Fitting an antibody to a DUF4286 family protein

How does an antibody hold a surface that is charged in one place and greasy in another? The site on this bacterial DUF4286 family protein is mostly helical, with a run of acidic side chains leading into a mixed patch of polar and hydrophobic ones. A binder must repay the cost of stripping water from the charges while also fitting the shape of the helices. All structures and changes in binding described here come from computation, not experiment.

The target sequence is MSLYYIISCDAVPGEEENLDEFLSQRAVPFWVSQPGVRAVQVLGTILSDDSKRLIIIEVADLEDLERIQAQREHRHLRRQLLAYAGHATSQIYYTVAFVSAP

The starting antibody Fv is VH: QVQLLQSGAELVRPGSSVKISCKASGYTFTDYPMHWVKQRPGQGLEWIGQIYLKRGRIHYNGNFRDKATLTADKSSSTAYMHLSSLTSEDSAVYFCARSLQLYGPLAYWGQGTLVTVSA VL: DIQMTQSPASLSVSVGETVTITCRASENIYASLIWYQQKQGKSPQLLVYAARRLADGVPSRFSGSGSGTQYSLKINSLQSEDFGSYYCQHSYKRPYTFGAGTKLEIK

Predicted starting complex, target first:
Amino acid sequence: MSLYYIISCDAVPGEEENLDEFLSQRAVPFWVSQPGVRAVQVLGTILSDDSKRLIIIEVADLEDLERIQAQREHRHLRRQLLAYAGHATSQIYYTVAFVSAP
Amino acid sequence: QVQLLQSGAELVRPGSSVKISCKASGYTFTDYPMHWVKQRPGQGLEWIGQIYLKRGRIHYNGNFRDKATLTADKSSSTAYMHLSSLTSEDSAVYFCARSLQLYGPLAYWGQGTLVTVSA
Amino acid sequence: DIQMTQSPASLSVSVGETVTITCRASENIYASLIWYQQKQGKSPQLLVYAARRLADGVPSRFSGSGSGTQYSLKINSLQSEDFGSYYCQHSYKRPYTFGAGTKLEIK
């Protein structure tokens, strides 16, 4: 059963496109290349200001997540994120329920 | 399915200009950047730039900033690249390409447009 | 600009052999490495992205690897349809430069 590492952040005003480029071109390839990562998704909001982003990283287990977070590259990418978002929070989730629609 | 259809081959004189078109279908045209790539005969690939209508952004490789101008027409789902002041160095096949998702690798390519610059 | 050094420039090999092509970036690109295949007279086609992820429909005999500045594409049990040119590209920051290419020819 997968775990979900979810990062919520807000773009620095005026940096929304640079944040999206950073997330999609740098952060996503790093995460999705790592053993144990099953998927990476970056979401924005609609019907509101376009500053919020949700980064959802599906990992096989906590050991994989901890190994990735210990890497120098991860620390460098998180530092770079703060240039575009100014702040980020994260949590680790497990699945309570999942049913796909036909 | 995503399809990119480019305009036909061009034979032009030095000092002139040319405009290449890339008509997109199978997706919402404004939601994805369109990229342009140059390939000289027998040589590698060179990224020219991208145009992204949803965000109103255009980015160029510095080597092409004074050579290429990227535009697009939302109503016809067509991207354009204008090449100015042509020299023999501009003789190449030019591709339009779309990323796999909003950003990322170039997954969908046009068939290419051959531009030949000769005196 | 990030320079992509691809090697070898060409290989002459037989069907069934195993091939490794390498690509070195002039700085850390954090696995933002892409491989394309281009057959003669055709458009490039996406093969591998994010260093090791196979694009849909790509045979499992292809595999990508690497991190930091060093990346590789491996083709196990080469098939006749695998001959052509291979290019790496980074997508880390603009401009998104390509390697010079590797031409894979029948021995």

Residues marked heavy or light belong to the antibody, and numbering runs sequentially along each chain. Each variant makes one replacement in the current lead, initially the starting antibody, and is compared with it.

What happens to predicted affinity when light Arg94 to Glu is introduced? It falls, and the replacement is dropped. In CDR-L3, Arg94 forms a salt bridge with the target's Glu21, whereas the variant has no reliable bound arrangement. Reversing the charge probably turns an attraction into a repulsion between two acids.

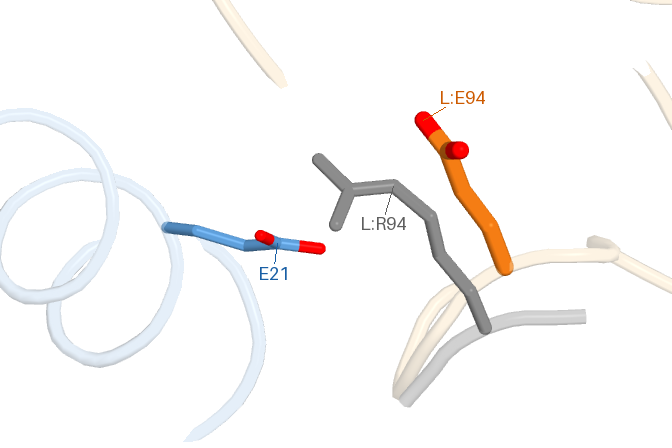
Light Arg94 to Glu is shown by target Glu21, with the old side chain gray, the new one orange and target residues blue. Dashes in these pictures mark polar contacts in a single prediction; a bond that most other predictions lack is treated as absent in the text.

True or false: heavy Arg55 to Tyr weakens predicted binding. False, it strengthens it, and this variant becomes the current lead. In CDR-H2, Arg55 forms salt bridges with the target's Asp20 and Asp50 but also lies near the target's positively charged Arg53. Tyr55 rests against target Glu17 and hydrogen bonds to Asp20, while heavy Tyr103 gains contact with target Glu21. A neutral ring with a hydroxyl seems to suit these mixed charges, engaging an acid without repelling the arginine.

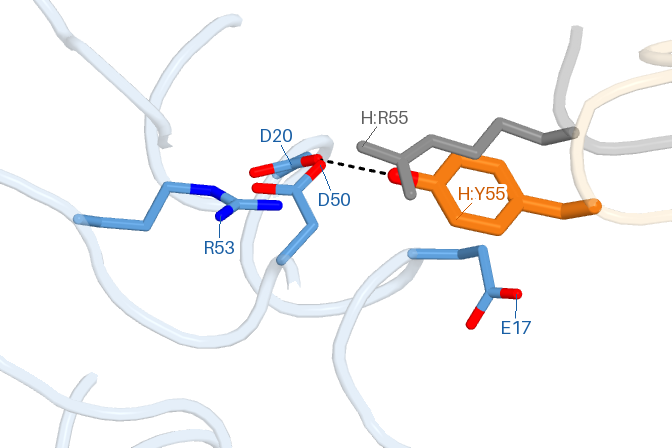
Heavy Arg55 to Tyr is shown with target Glu17, Asp20, Asp50 and Arg53.

Is light Tyr30 to Thr likely to harm binding? No, it is predicted to be about neutral, and the current lead stays. In CDR-L1, Tyr30 lies against the target's Phe30, Glu73 and Leu77, with a backbone hydrogen bond to Phe30 and another hydrogen bond to His76. Threonine keeps only the Glu73 contact, and other antibody residues lose contacts with target Gln25 and Gln80. The contacts do not explain why so much loss costs so little.

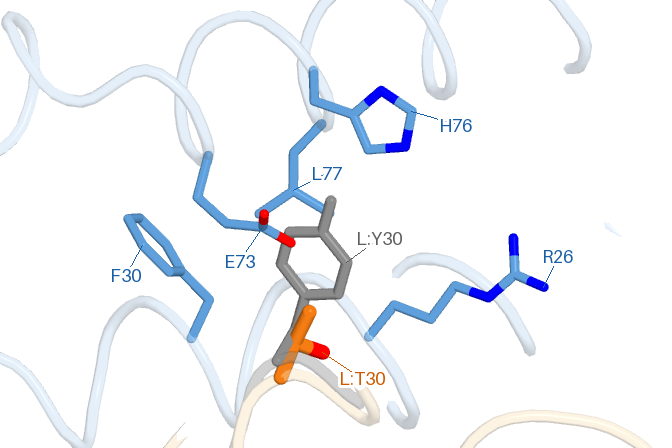
Light Tyr30 to Thr is shown with target Phe30, Glu73, His76 and Leu77.

If the current lead acquires light Ser32 to Trp, which way does binding move? Sharply downward, by prediction, so serine stays. This small CDR-L1 residue hydrogen bonds to the backbone of target Gln25 and sits against target Pro29. With tryptophan, the complex cannot be modelled with confidence. A residue so close to the target's main chain probably has no room for a double ring.

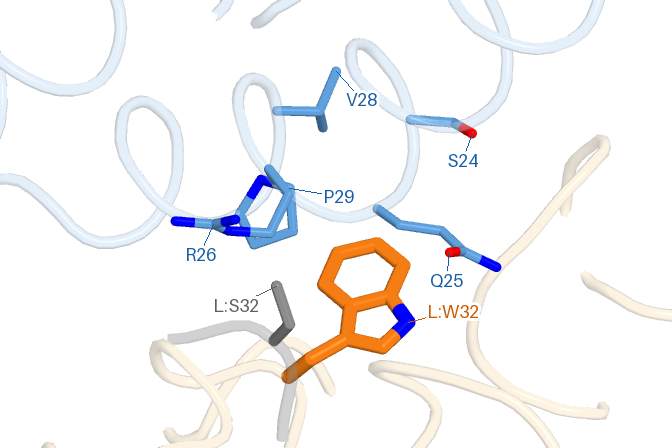
Light Ser32 to Trp is shown with target Gln25, Arg26 and Pro29.

Consider light Ser91 to Gly. Does it raise, lower or preserve predicted binding? It raises it, and the glycine is carried forward. Ser91, in CDR-L3, makes a backbone hydrogen bond with target Gln25, while Gly91 only grazes that residue. The contacts alone do not account for the gain, though removing the side chain may relieve crowding or let the loop bend more comfortably.

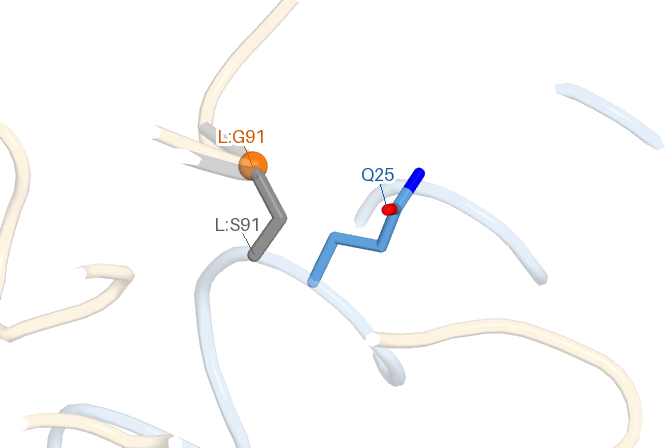
Light Ser91 to Gly is shown beside target Gln25.

What becomes of affinity when light Tyr96 to Asn is introduced? It is predicted to fall, and tyrosine is kept. From CDR-L3, Tyr96 hydrogen bonds to the target's Glu21 and Gln25 and leans on Gln25. Asn96 makes no lasting contact with the target, and light Tyr30 loses its hydrogen bond to target His76. Asparagine can form hydrogen bonds, but here it is probably too short to reach these partners.

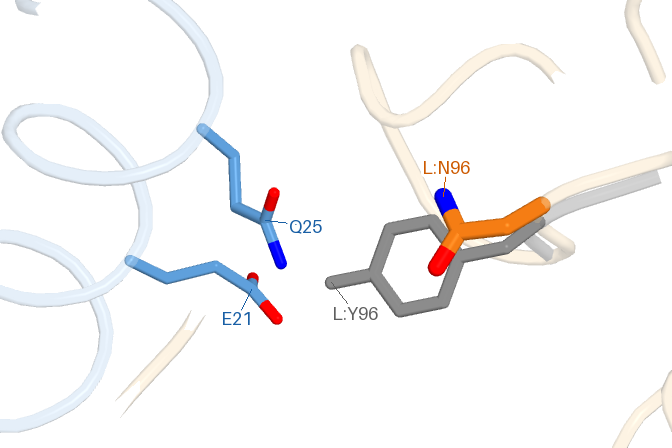
Light Tyr96 to Asn is shown with target Glu21 and Gln25.

True or false: light Tyr96 to Leu makes the antibody a weaker binder in the model. True, much weaker, and the current lead is unchanged. The hydrogen bonds to target Glu21 and Gln25 give way to an uncertain binding arrangement. Leucine offers hydrophobic bulk but no polar group, so it may cover these side chains without replacing the water they lose.

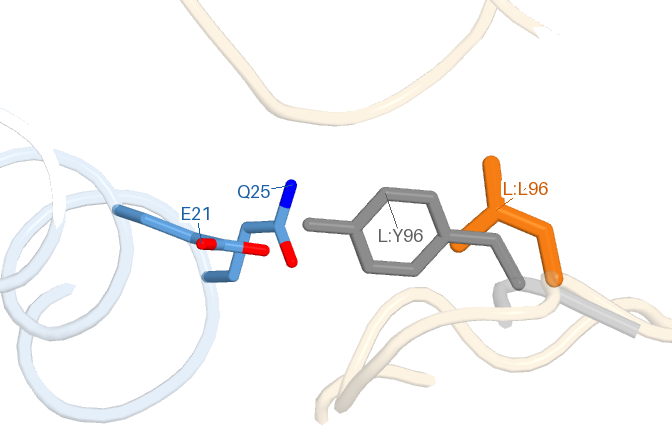
Light Tyr96 to Leu is shown with target Glu21 and Gln25.

Is heavy Tyr52 to Trp likely to be harmful to binding? Yes, the predicted loss is large, and the variant is set aside. Tyr52, in CDR-H2, presses against target Glu17, while the tryptophan variant yields no dependable complex. The wider ring may be more than the space beside this glutamate can take.

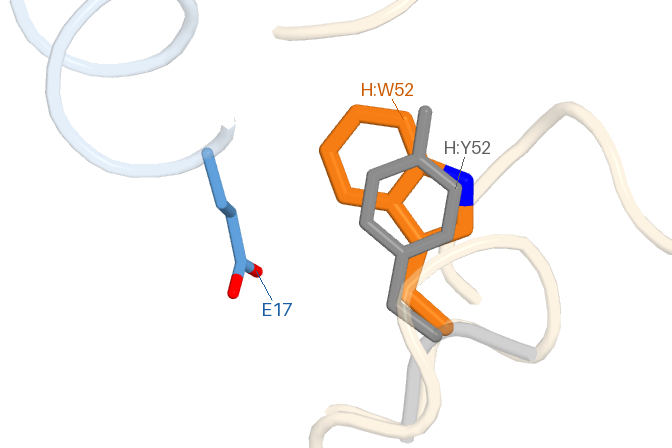
Heavy Tyr52 to Trp is shown beside target Glu17.

Suppose the current lead takes on light Ser32 to Ile. Where does predicted binding go? Far down, so the replacement is not kept. Serine's hydrogen bond to the target's Gln25 backbone and its fit against Pro29 are exchanged for no convincing placement at all. Isoleucine is smaller than tryptophan, but it branches close to the backbone and has no hydroxyl, so both crowding and the missing bond could contribute.

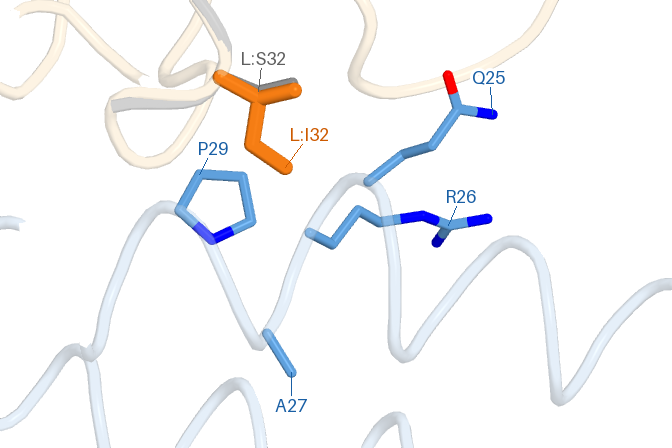
Light Ser32 to Ile, overlaid on the earlier design's pose, is shown with target Gln25, Arg26 and Pro29.

Consider heavy Tyr103 to Ile. Is binding raised, lowered or preserved? It is greatly lowered in the prediction, and tyrosine remains. This CDR-H3 ring spreads across the target's Asp20, Glu21, Ser24 and Gln25, covering neighbouring turns of a helix. With isoleucine, the antibody's position on the target becomes uncertain. A compact, branched side chain probably cannot stand in for that broad, flat face.

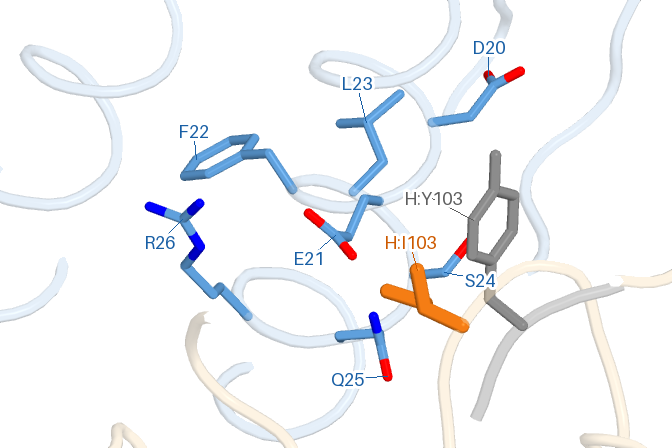
Heavy Tyr103 to Ile, overlaid on the earlier design's pose, is shown with target Asp20, Glu21, Ser24 and Gln25.

How does predicted affinity respond to light Tyr96 to Arg? It falls steeply, and the current lead stands. Arginine might in principle pair with target Glu21, but no trustworthy complex emerges to replace tyrosine's contacts with Glu21 and Gln25. Light Arg94 already pairs with that acid, so another positive charge may be unwelcome. Taken with asparagine and leucine, this suggests that the position needs a rigid ring holding a polar tip at the proper distance.

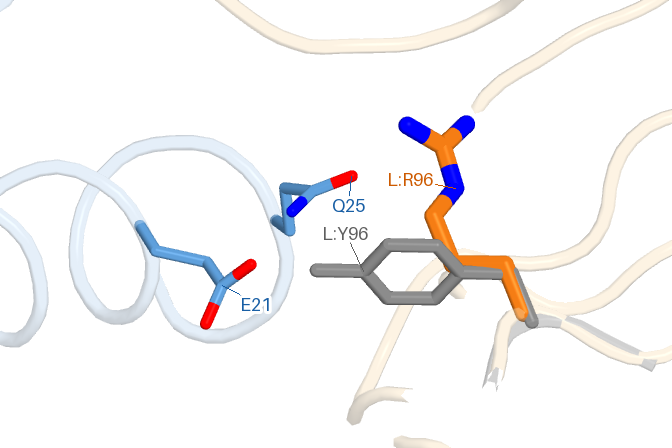
Light Tyr96 to Arg, overlaid on the earlier design's pose, is shown with target Glu21 and Gln25.

True or false: heavy Tyr55 to Lys weakens modelled binding. True, and by a wide margin, so tyrosine is retained. In the current lead, Tyr55 lies against the target's Glu16 and Glu17 and hydrogen bonds to Asp20, whereas lysine finds no steady partner. Heavy His59 and light Tyr96 lose hydrogen bonds to target Glu17 and Glu21, and light Tyr30 loses its packing against target Phe30. Light Arg52 gains contacts with target Ser33 and Gln34, evidently too little to compensate. Both lysine and arginine trail tyrosine here, which suggests that ring packing is worth more than positive charge.

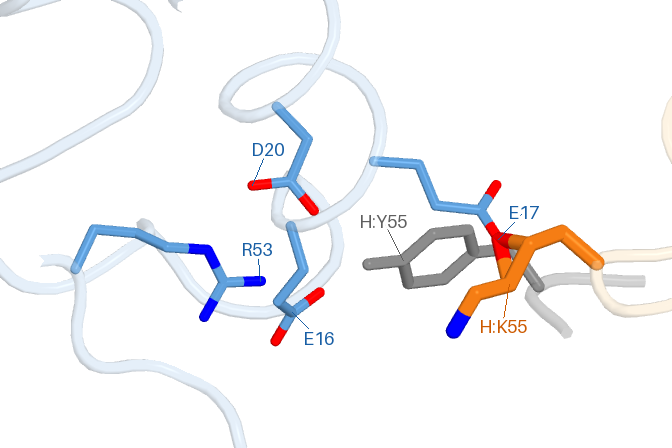
Heavy Tyr55 to Lys is shown with target Glu16, Glu17, Asp20 and Arg53.

Is heavy Arg57 to Phe likely to hurt binding? Yes, severely, according to the prediction, and arginine is kept. In CDR-H2, Arg57 lies along target Glu17 and forms a salt bridge with it, while the phenylalanine variant has no well-defined bound position. The ring offers neither charge nor a hydrogen bond donor, probably a poor trade beside an acid.

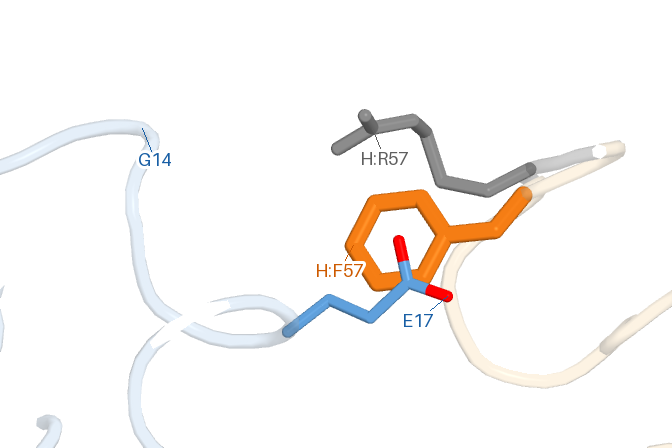
Heavy Arg57 to Phe, overlaid on the earlier design's pose, is shown with target Gly14 and Glu17.

If the current lead acquires light Tyr30 to Phe, in which direction does binding move? Probably nowhere; the prediction is about level, and tyrosine stays. Phenylalanine keeps the backbone hydrogen bond with target Phe30 and the packing against target Phe30, Glu73, His76 and Leu77. Only the hydrogen bond to His76 disappears, so the hydroxyl seems dispensable. Given the similar outcome with threonine, even the ring may be optional.

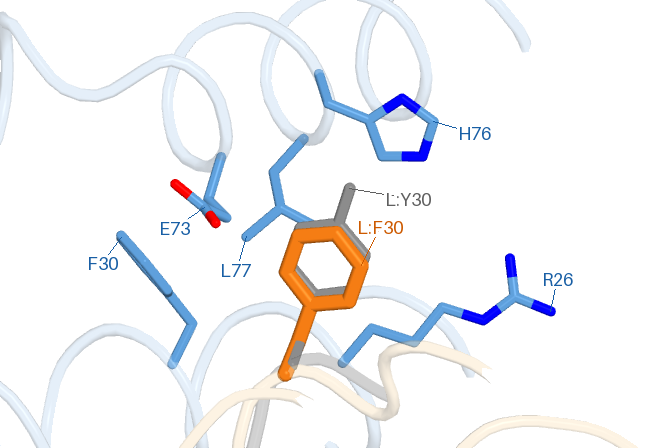
Light Tyr30 to Phe is shown with target Phe30, Glu73, His76 and Leu77.

Consider heavy Tyr52 to Asn. Does it raise, lower or preserve predicted binding? It raises it greatly, making this variant the current lead. Like tyrosine, asparagine sits against target Glu17, but it also hydrogen bonds to it. Heavy Gln50 gains a hydrogen bond to target Glu21, and heavy Lys54 gains a salt bridge with target Asp50, though it also nears the like charge of target Arg53. Light Tyr96 stops packing against target Gln25. A smaller polar residue may let CDR-H2 settle against the acids, which would also fit the predicted loss with tryptophan.

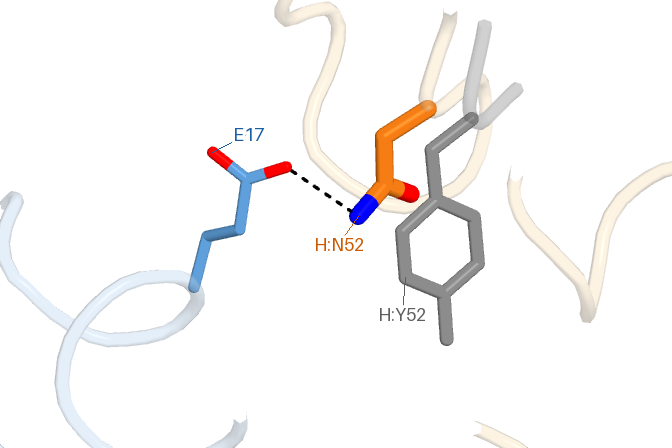
Heavy Tyr52 to Asn is shown beside target Glu17.

What happens to affinity when light Ser32 to Leu is introduced? It is predicted to drop sharply, and serine is retained. Serine still bonds to the target's Gln25 backbone and touches Pro29, while leucine leaves the binding arrangement unresolved. Leucine branches farther out than isoleucine, so the branch point is unlikely to be the whole problem. All three replacements here add bulk and remove the hydroxyl, and these two effects cannot be separated.

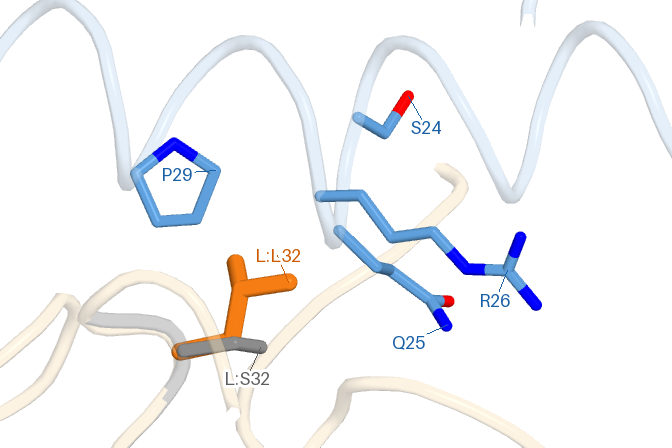
Light Ser32 to Leu, overlaid on the earlier design's pose, is shown with target Gln25, Arg26 and Pro29.

Which design comes out best overall? It is the one combining heavy Arg55 to Tyr, light Ser91 to Gly and heavy Tyr52 to Asn. Its interface is modelled with confidence, and it is predicted to bind far better than the starting antibody.

Its sequence is VH: QVQLLQSGAELVRPGSSVKISCKASGYTFTDYPMHWVKQRPGQGLEWIGQINLKYGRIHYNGNFRDKATLTADKSSSTAYMHLSSLTSEDSAVYFCARSLQLYGPLAYWGQGTLVTVSA VL: DIQMTQSPASLSVSVGETVTITCRASENIYASLIWYQQKQGKSPQLLVYAARRLADGVPSRFSGSGSGTQYSLKINSLQSEDFGSYYCQHGYKRPYTFGAGTKLEIK

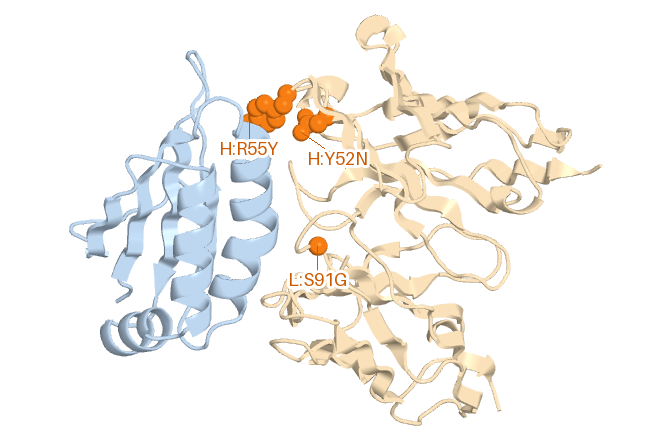
The final complex is shown with the target pale blue, the antibody pale orange and side chains that differ from the start as orange spheres.

What, then, does this target want from a binder? Along its acidic stretch, the predictions favor well-placed hydrogen bond donors, with positive charge only at particular positions. A small polar side chain at heavy 52 meets target Glu17, and tyrosine at heavy 55 packs on Glu16 and Glu17 while bonding to the target's Asp20 and Arg53. Arginine is favored at light 94, paired with target Glu21, and at heavy 57, which in the final design rests on Glu17 and bonds to the backbone of target Gly14.

Around target Gln25, the predictions favor tyrosines at heavy 103 and light 96, a small hydroxyl-bearing serine at light 32, and glycine at light 91. Light 30 makes broad contact yet tolerates both phenylalanine and threonine. They argue against hydrophobic bulk at light 32, large rings at heavy 52, an acid at light 94, and nonpolar substitutes at heavy 57, heavy 103 or light 96. They also disfavor positive charge at heavy 55 or light 96, however inviting the nearby acids look.